# A nanobody against a Campylobacter diguanylate cyclase

The target was a diguanylate cyclase from Campylobacter concisus.

Target sequence: MEEKEMAKNILNHDPLTGLLNRASMQQILNQKELYENRDFAIVMCDIDNFKKINDTYGHSAGDAVLKSLSGIFKSTFRDEDRVARFGGEEFLAVVTGIKKDAAVNVVERVRETLNKNIVEFENIKINATMTFGVVAHDGTGEFSLEKMIKQADELLYVGKRNGKNIVMSADYDPKG

Starting nanobody, numbered sequentially rather than by an antibody scheme: EVQLVESGGGLVQAGGSLRLSCVASGITLGDGMVAWYRQPPGNERDWVATIISSITVYADSVKGRFTVSRDNAKNTLYLQMNSLEPEDTATYYCWDDENEIWGQGTLVTVSS

The two are predicted to dock like this:
């Protein structure tokens, strides 16, 4: 039992951060019955200036930043929310049972906590911020999780271009 | 020649409204990402609003007062500005993200 749980944990989680890995999140996203006729939101998150952090302090410092930010995700998102490391510096969260404004409030708490967070690594102090794109839907009608992710990624890009360290949000657009 | 041309700026009293236009030529705006920025006197250019397909997003300072839209038949981006404040005084520019081009700007002055 314990060895099977450890093996499942290794297969489903990112070894650095302990968050869900991309493959596990994709399986959750493919289970459309979890979202039908329910309020939910897709959150795309990206670390601001992460390349600069790695270039300045080295990849081990970048790893420390990833670990620290992941701890904040675990303590701030609810147990029923799903959070994954979706790329090298990119994270995806799925929040269910709440409307857009409530989802934005959760993400704003994450952003504000990150703003106060100081990562200490080998006597270096690093403050890293994140930008977020949030797309909300009520699970009615035809919808595509793939399109919601694309729209959240587009909102993330707008935030990155226009100051960083910001939450951009919209309701799902089935035409886009 | 590819260009974006803004118009509709002018002098308006606080609380008033203006509608800015940005006409594209040589390119098609389509469903792409286009935006409004503004540069207050003596300051850097600030983001105002973006439209991507039909999704619109706004800077906090203009939410609820400004509305961005586009008319693909006229290849034109619009900014409807309501409840104008003196702090909205700026030169307003449109930006087409795909082609990475700016318009030349239109001046909006809001008097108290």
């Amino acid at each position: 039992m314990e060895e099977k749980e450890m093996a499942k944990n290794i297969l489903n989680h990112d070894p650095l951060t302990g968050l869900l890995n991309r493959a596990s999140m994709q399986q959750i996203l493919n289970q459309k019955e979890l979202y039908e006729n329910r309020d939910f939101a897709i959150v795309m998150c990206d670390i601001d200036n992460f390349k600069k952090i790695n270039d300045t302090y080295g990849h081990s410092a970048g790893d420390a930043v990833l670990k620290s930010l992941s701890g904040i995700f675990k303590s701030t998102f609810r147990d029923e929310d799903r959070v994954a490391r979706f790329g090298g510096e990119e994270f995806l969260a799925v929040v269910t049972g709440i409307k857009k404004d409530a989802a934005v409030n959760v993400v704003e708490r994450v952003r504000e906590t990150l703003n106060k967070n100081i990562v200490e690594f080998e006597n270096i102090k690093i403050n890293a911020t994140m930008t977020f794109g949030v797309v909300a839907h009520d699970g009615t009608g035809e919808f595509s999780l793939e399109k919601m992710i694309k729209q959240a990624d587009e909102l993330l890009y707008v935030g990155k271009r226009n100051g960083k360290n910001i939450v951009m949000s919209a309701d799902y657009d089935p035409k886009g | 020649e590819v260009q974006l041309v803004e118009s509709g700026g002018g002098l308006v009293q606080a609380g008033g409204s203006l509608r800015l236009s940005c006409v594209a030529s040589g390119i098609t705006l389509g469903d792409g990402m286009v935006a409004w920025y503004r540069q207050p006197p003596g300051n850097e250019r600030d983001w105002v609003a973006t439209i991507i397909s039909s999704i619109t997003v706004y800077a906090d300072s203009v939410k609820g007062r400004f509305t961005v839209s586009r008319d693909n038949a006229k290849n034109t981006l619009y900014l409807q500005m309501n409840s104008l404040e003196p702090e909205d005084t700026a030169t307003y520019y449109c930006w087409d993200d795909e082609n990475e081009i700016w318009g030349q700007g239109t001046l909006v002055t809001v008097s108290s």

Every structure and binding effect here, however plausible, was computed rather than measured.

## CDR3 and the target helix

The first candidate put methionine in place of the binder's Asp97, which hydrogen-bonded to and lay against target Tyr157. So here's how it went: predicted binding improved, and this became the parent, the design to beat. Methionine lost the hydrogen bond but still touched the tyrosine, suggesting that a nonpolar neighbor suited the ring better than a carboxylate.

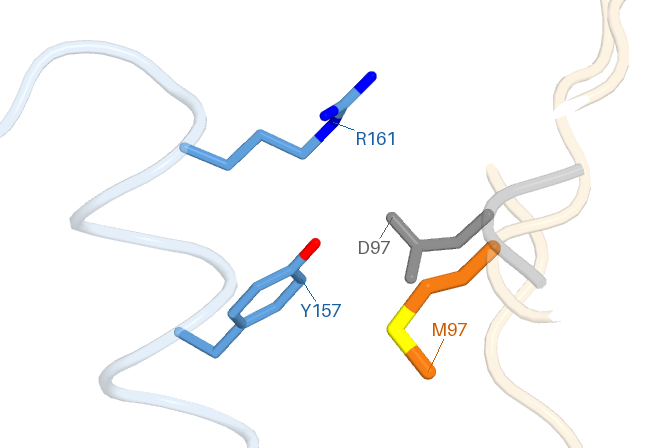
Methionine (orange) in place of Asp97 (gray), with target Tyr157 and Arg161 (blue). Throughout, dashed lines are the polar contacts of just the one model drawn; a bond that most other predictions lack is treated as absent in the text.

## CDR2 and its neighbors

Next came arginine in place of Ser53, which hydrogen-bonded to target Asp173. From what the model said, this likely enhanced binding, and it was kept. Arginine formed a salt bridge with target Glu154 and rested on Gly176, apparently outweighing the like charge of nearby Lys150.

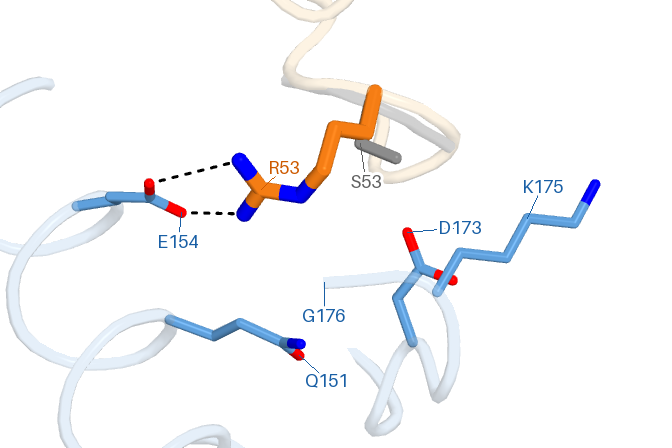
Arginine in place of Ser53, with target Glu154, Asp173 and Gly176.

Isoleucine was tried in place of Val57, which only grazed target Leu155, Val158, Met168 and Ser169. Predicted binding was worse than the parent's, so valine stayed. Isoleucine made fuller contact with Leu155 and Val158, which leaves the loss unexplained, though crowding was possible.

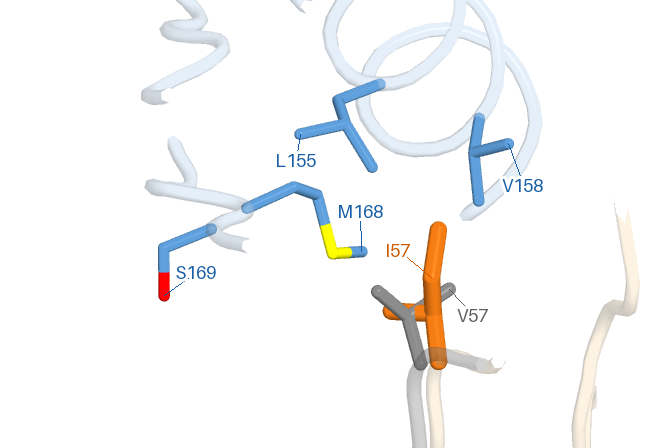
Isoleucine in place of Val57, with target Leu155, Val158, Met168 and Ser169.

One candidate put alanine in place of both Ile52, which lay against target Glu154, and Met97, which lay against Tyr157. The modeled complex suggested much looser binding, and the pair was dropped. Both alanines scarcely reached those partners. The binder's Ser54 and Ile55 shifted from target Asp173 toward Glu154, and its Arg53 lost the salt bridge. Lost bulk probably unsettled the interface, though neither mutation could be blamed alone.

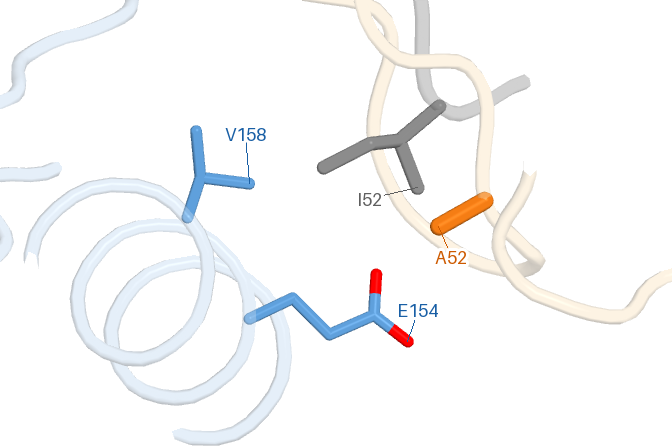
Alanine in place of Ile52, with target Glu154 and Val158.

Then came tyrosine in place of Arg53, the residue bridging to target Glu154 and touching Gly176. Here's the deal with that variant: it was predicted to bind worse, so arginine stayed. The ring lay along target Asp173, Lys175 and Gly176, but that apparently could not make up for the salt bridge.

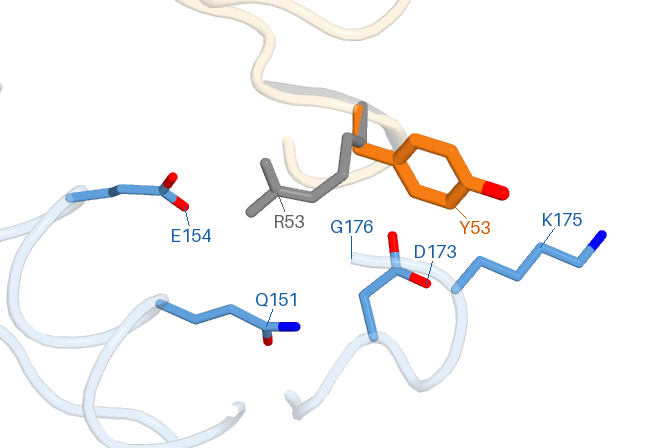
Tyrosine in place of Arg53, with target Glu154, Asp173, Lys175 and Gly176.

Another candidate combined serine in place of Arg53, Glu154's salt-bridge partner, with proline in place of Trp95, which leaned on target Arg161. According to the model, this likely diminished binding greatly, and the parent stood. Neither new residue held a steady contact. The binder's Ile52 gained contact with target Val158, but its Tyr37 and Met97 stopped nestling against Asn162 and Tyr157, respectively. Proline may have distorted the backbone, although its effect was not isolated.

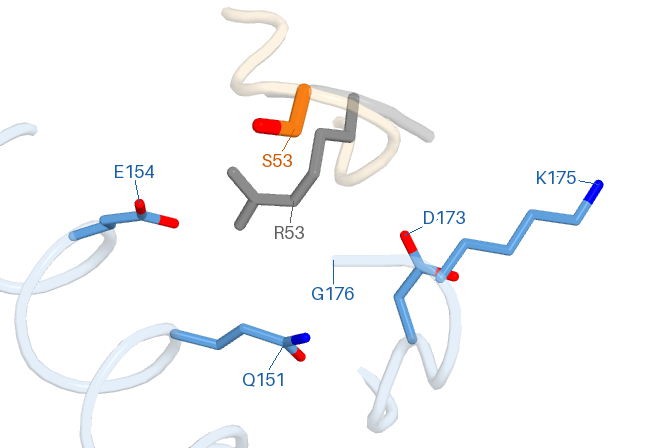
Serine in place of Arg53, with target Glu154, Asp173 and Gly176.

Histidine was tested in place of Arg53, which reached target Glu154 and Gly176. Computed binding fell below the parent's, and arginine remained. Histidine touched only Gly176. Like tyrosine and serine, it made no salt bridge, so this position seemed to want a long, reliably positive side chain.

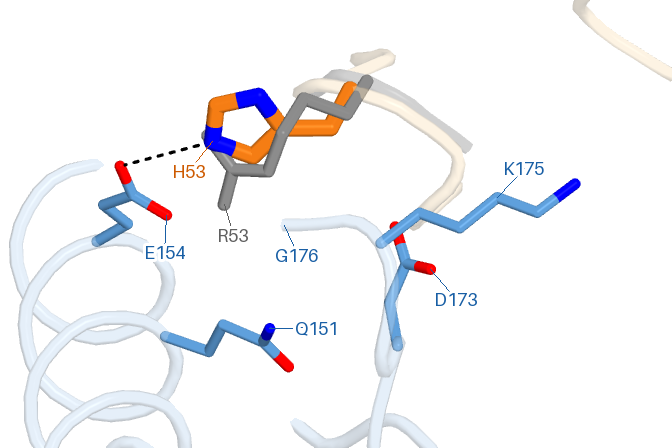
Histidine in place of Arg53, with target Glu154 and Gly176.

Aspartate went in place of Val57, at the edge of target Leu155, Val158, Met168 and Ser169. The modeling suggested a far looser hold, and the mutation was discarded. No reliable binding arrangement emerged, plausibly because a charge sheds its water reluctantly beside such a greasy patch.

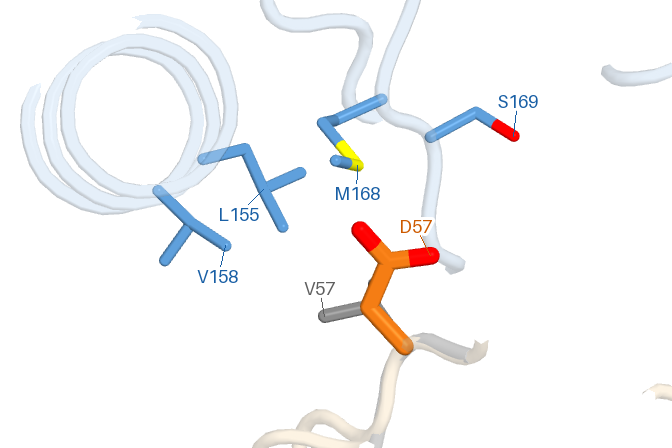
Aspartate in place of Val57, overlaid on the parent's pose, with target Leu155, Val158 and Met168.

Glutamate in place of Val57 brought a longer side chain to that lightly touched patch. The story here was much weaker predicted binding, so valine stayed. The model again could not place the binder with confidence, suggesting that extra reach did not relieve the charge.

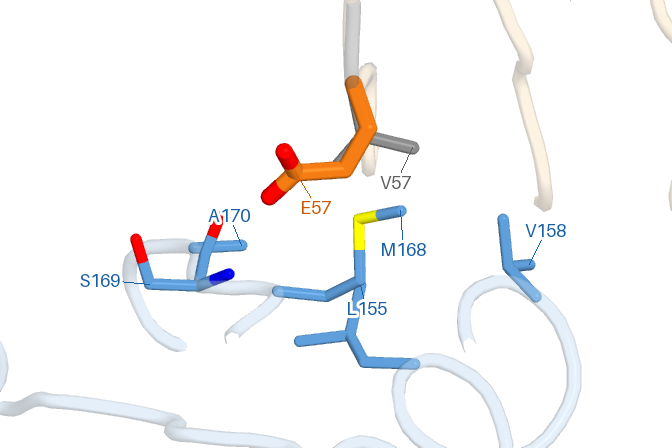
Glutamate in place of Val57, overlaid on the parent's pose, with target Leu155, Val158 and Met168.

The next mutation was lysine in place of Ile55, which sat against target Gln151 and Asp173. Going by the model, it likely cut binding sharply, and it was set aside. The complex had no dependable geometry. Despite the nearby aspartate, this spot may have needed a compact nonpolar group.

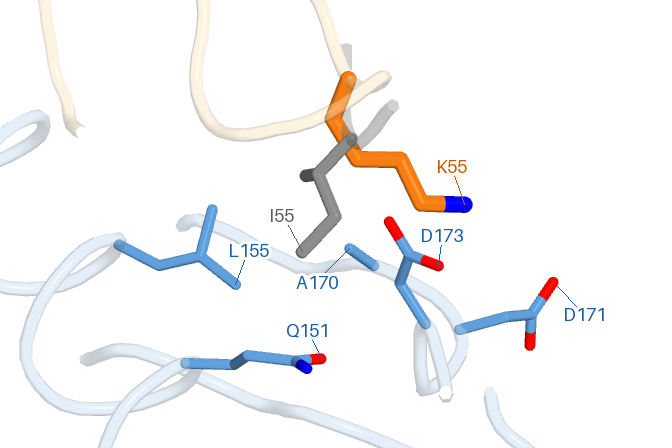
Lysine in place of Ile55, with target Gln151, Leu155, Ala170 and Asp173.

## The helix face around target Glu154

In CDR1, asparagine went in place of Met33, which rested on target Tyr157. Expected binding was far worse than the parent's, so methionine stayed. Asparagine merely brushed Tyr157 and Val158, and was probably too short and polar to cover them.

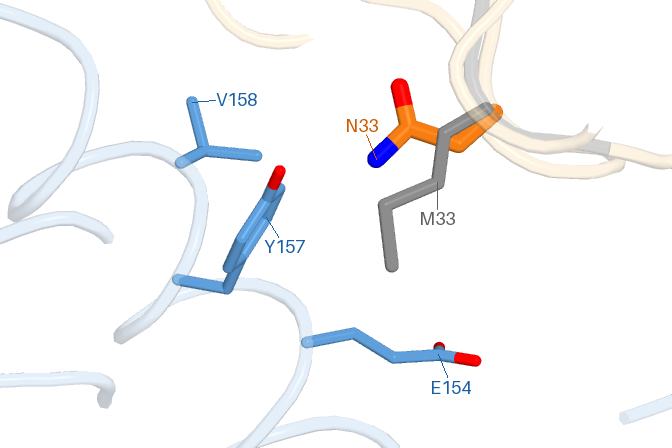
Asparagine in place of Met33, with target Glu154, Tyr157 and Val158.

Back in CDR2, arginine was put in place of Ile52, which pressed against target Glu154. The model pointed to much looser binding, and isoleucine was retained. No trustworthy arrangement was found. An opposite charge next to Glu154 was apparently not enough, perhaps because arginine's shape did not fit.

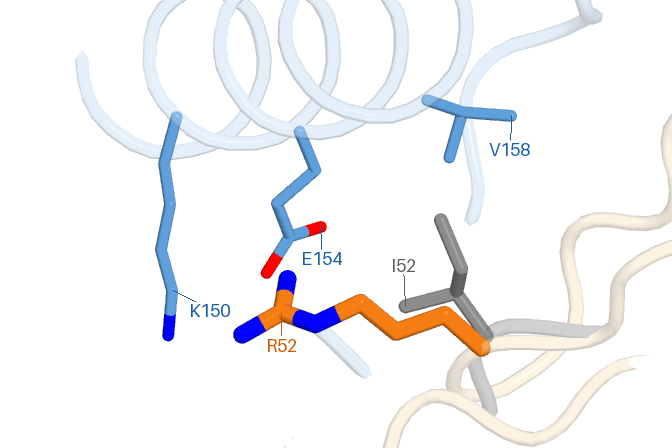
Arginine in place of Ile52, overlaid on the parent's pose, with target Lys150, Glu154 and Val158.

## The target's terminal loop and Arg161

One candidate paired arginine in place of Ser54, which hydrogen-bonded to target Asp173 through backbone and side chain, with glutamate in place of Trp95, which leaned on target Arg161. Here's how that turned out: it was predicted to bind better and became the parent. Arg54 formed a salt bridge with Asp173 and lay along Lys175 despite their like charges. Glu95 formed a salt bridge with Arg161, which the binder's Met97 now touched too. Charge pairing probably helped, but the credit could not be divided between the mutations.

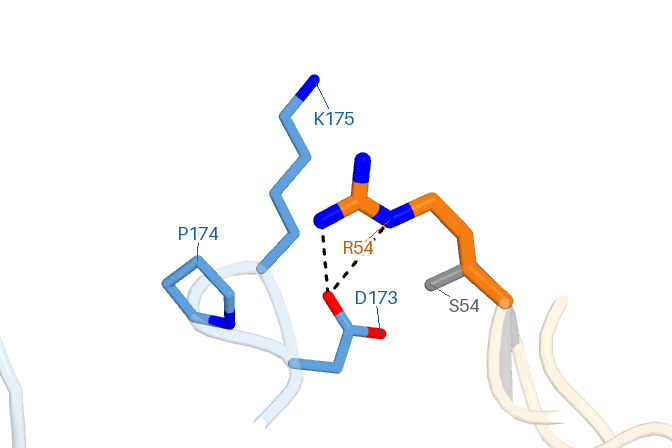
Arginine in place of Ser54, with target Asp173, Pro174 and Lys175.

Tryptophan was then tried in place of Met97, which now rested on target Arg161. By the model's account, this likely diminished binding, so methionine stayed. The ring touched target Tyr157, Val158 and Arg161, but the binder's Met33 came away from Val158, and its Tyr37 sat less snugly against Asn162. The bulk seemed to cost its neighbors their fit.

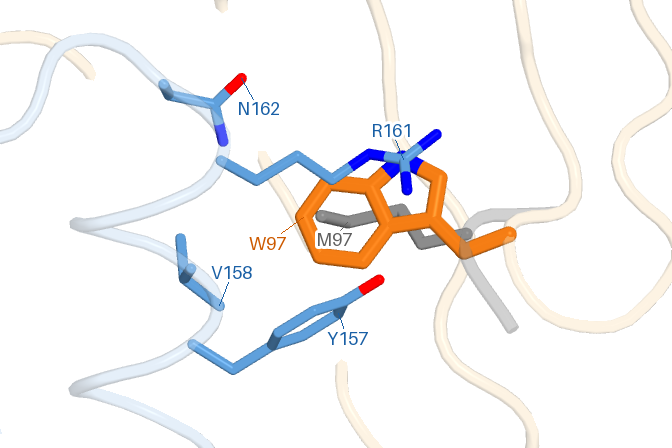
Tryptophan in place of Met97, with target Tyr157, Val158, Arg161 and Asn162.

## CDR1 and CDR2 along the target helix

Aspartate went in place of Met33, which in this parent spanned target Glu154, Tyr157 and Val158. Predicted binding was far below the parent's, and the mutation was dropped. The model found no convincing placement. Like asparagine, aspartate probably covered the helix poorly, and Glu154 may also have repelled it.

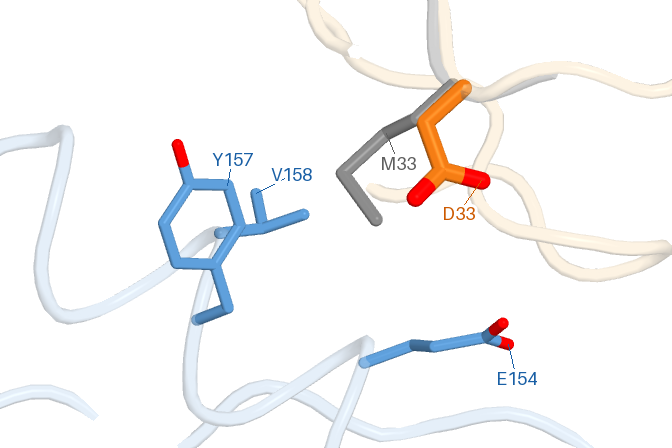
Aspartate in place of Met33, overlaid on the parent's pose, with target Glu154, Tyr157 and Val158.

Another pair was histidine in place of Ile55, which touched target Gln151, Ala170 and Asp173, and arginine in place of Val57, which skimmed the patch around target Leu155. The modeling suggested greatly loosened binding, so neither was kept. The binder's position became uncertain. Either mutation could have been responsible, since each put a larger, polar group where a branched nonpolar one had been.

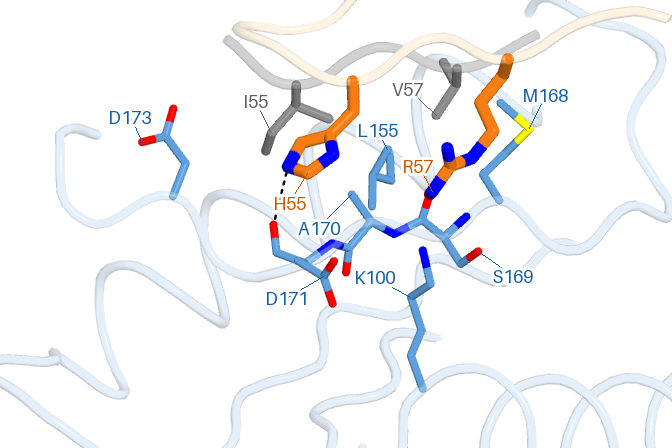
Histidine in place of Ile55 and arginine in place of Val57, with target Leu155, Met168, Ala170 and Asp173.

Leucine was tried in place of Ile52, which lay against target Glu154. The deal with this variant was far weaker predicted binding, and the parent stood. Leucine still touched Glu154, so the contacts did not explain the drop. Given the arginine and alanine candidates, isoleucine's particular shape, branched close to the backbone, may have mattered.

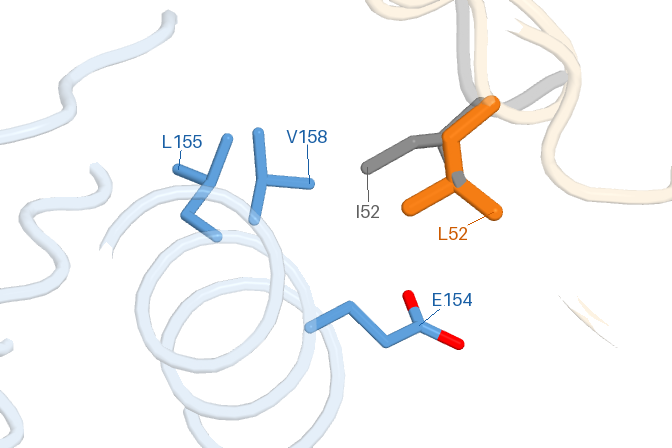
Leucine in place of Ile52, with target Glu154, Leu155 and Val158.

## What the target wanted

The best design carried Arg53, Arg54, Glu95 and Met97. Its interface was confidently modeled, and it was predicted to bind far better than the starting nanobody.

Final sequence: EVQLVESGGGLVQAGGSLRLSCVASGITLGDGMVAWYRQPPGNERDWVATIIRRITVYADSVKGRFTVSRDNAKNTLYLQMNSLEPEDTATYYCEDMENEIWGQGTLVTVSS

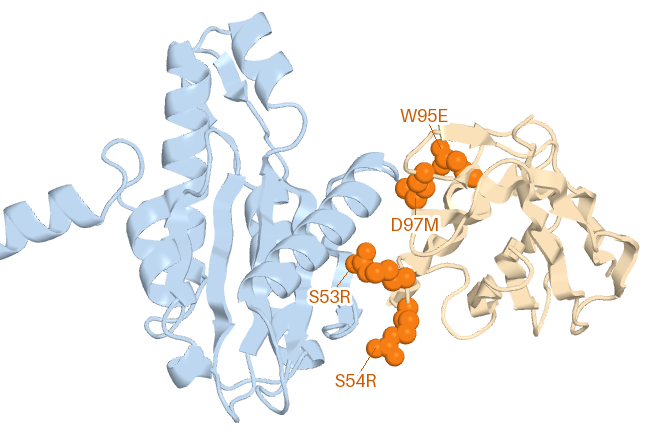
The final complex, target pale blue and binder pale orange, with side chains that differ from the start as orange spheres.

The predictions favored a nonpolar core ringed by matched charges. Binder Arg53 paired with target Glu154, while binder Arg54 and Glu95, tested only together, paired with target Asp173 and Arg161. For the core, they favored methionine at binder positions 33 and 97, along the target's Tyr157 to Arg161 helix face, isoleucine at 52 and 55, and a small valine at 57. The binder's Tyr37, Trp47 and Thr50, never varied, added contacts around target Val158, Arg161, Asn162 and Met168.

The predictions argued against charges at binder positions 52, 55 and 57, short polar residues at 33, and giving up arginine at 53. They also discouraged extra bulk at 57 and 97, even when it added contacts, and a swap as modest as leucine at 52.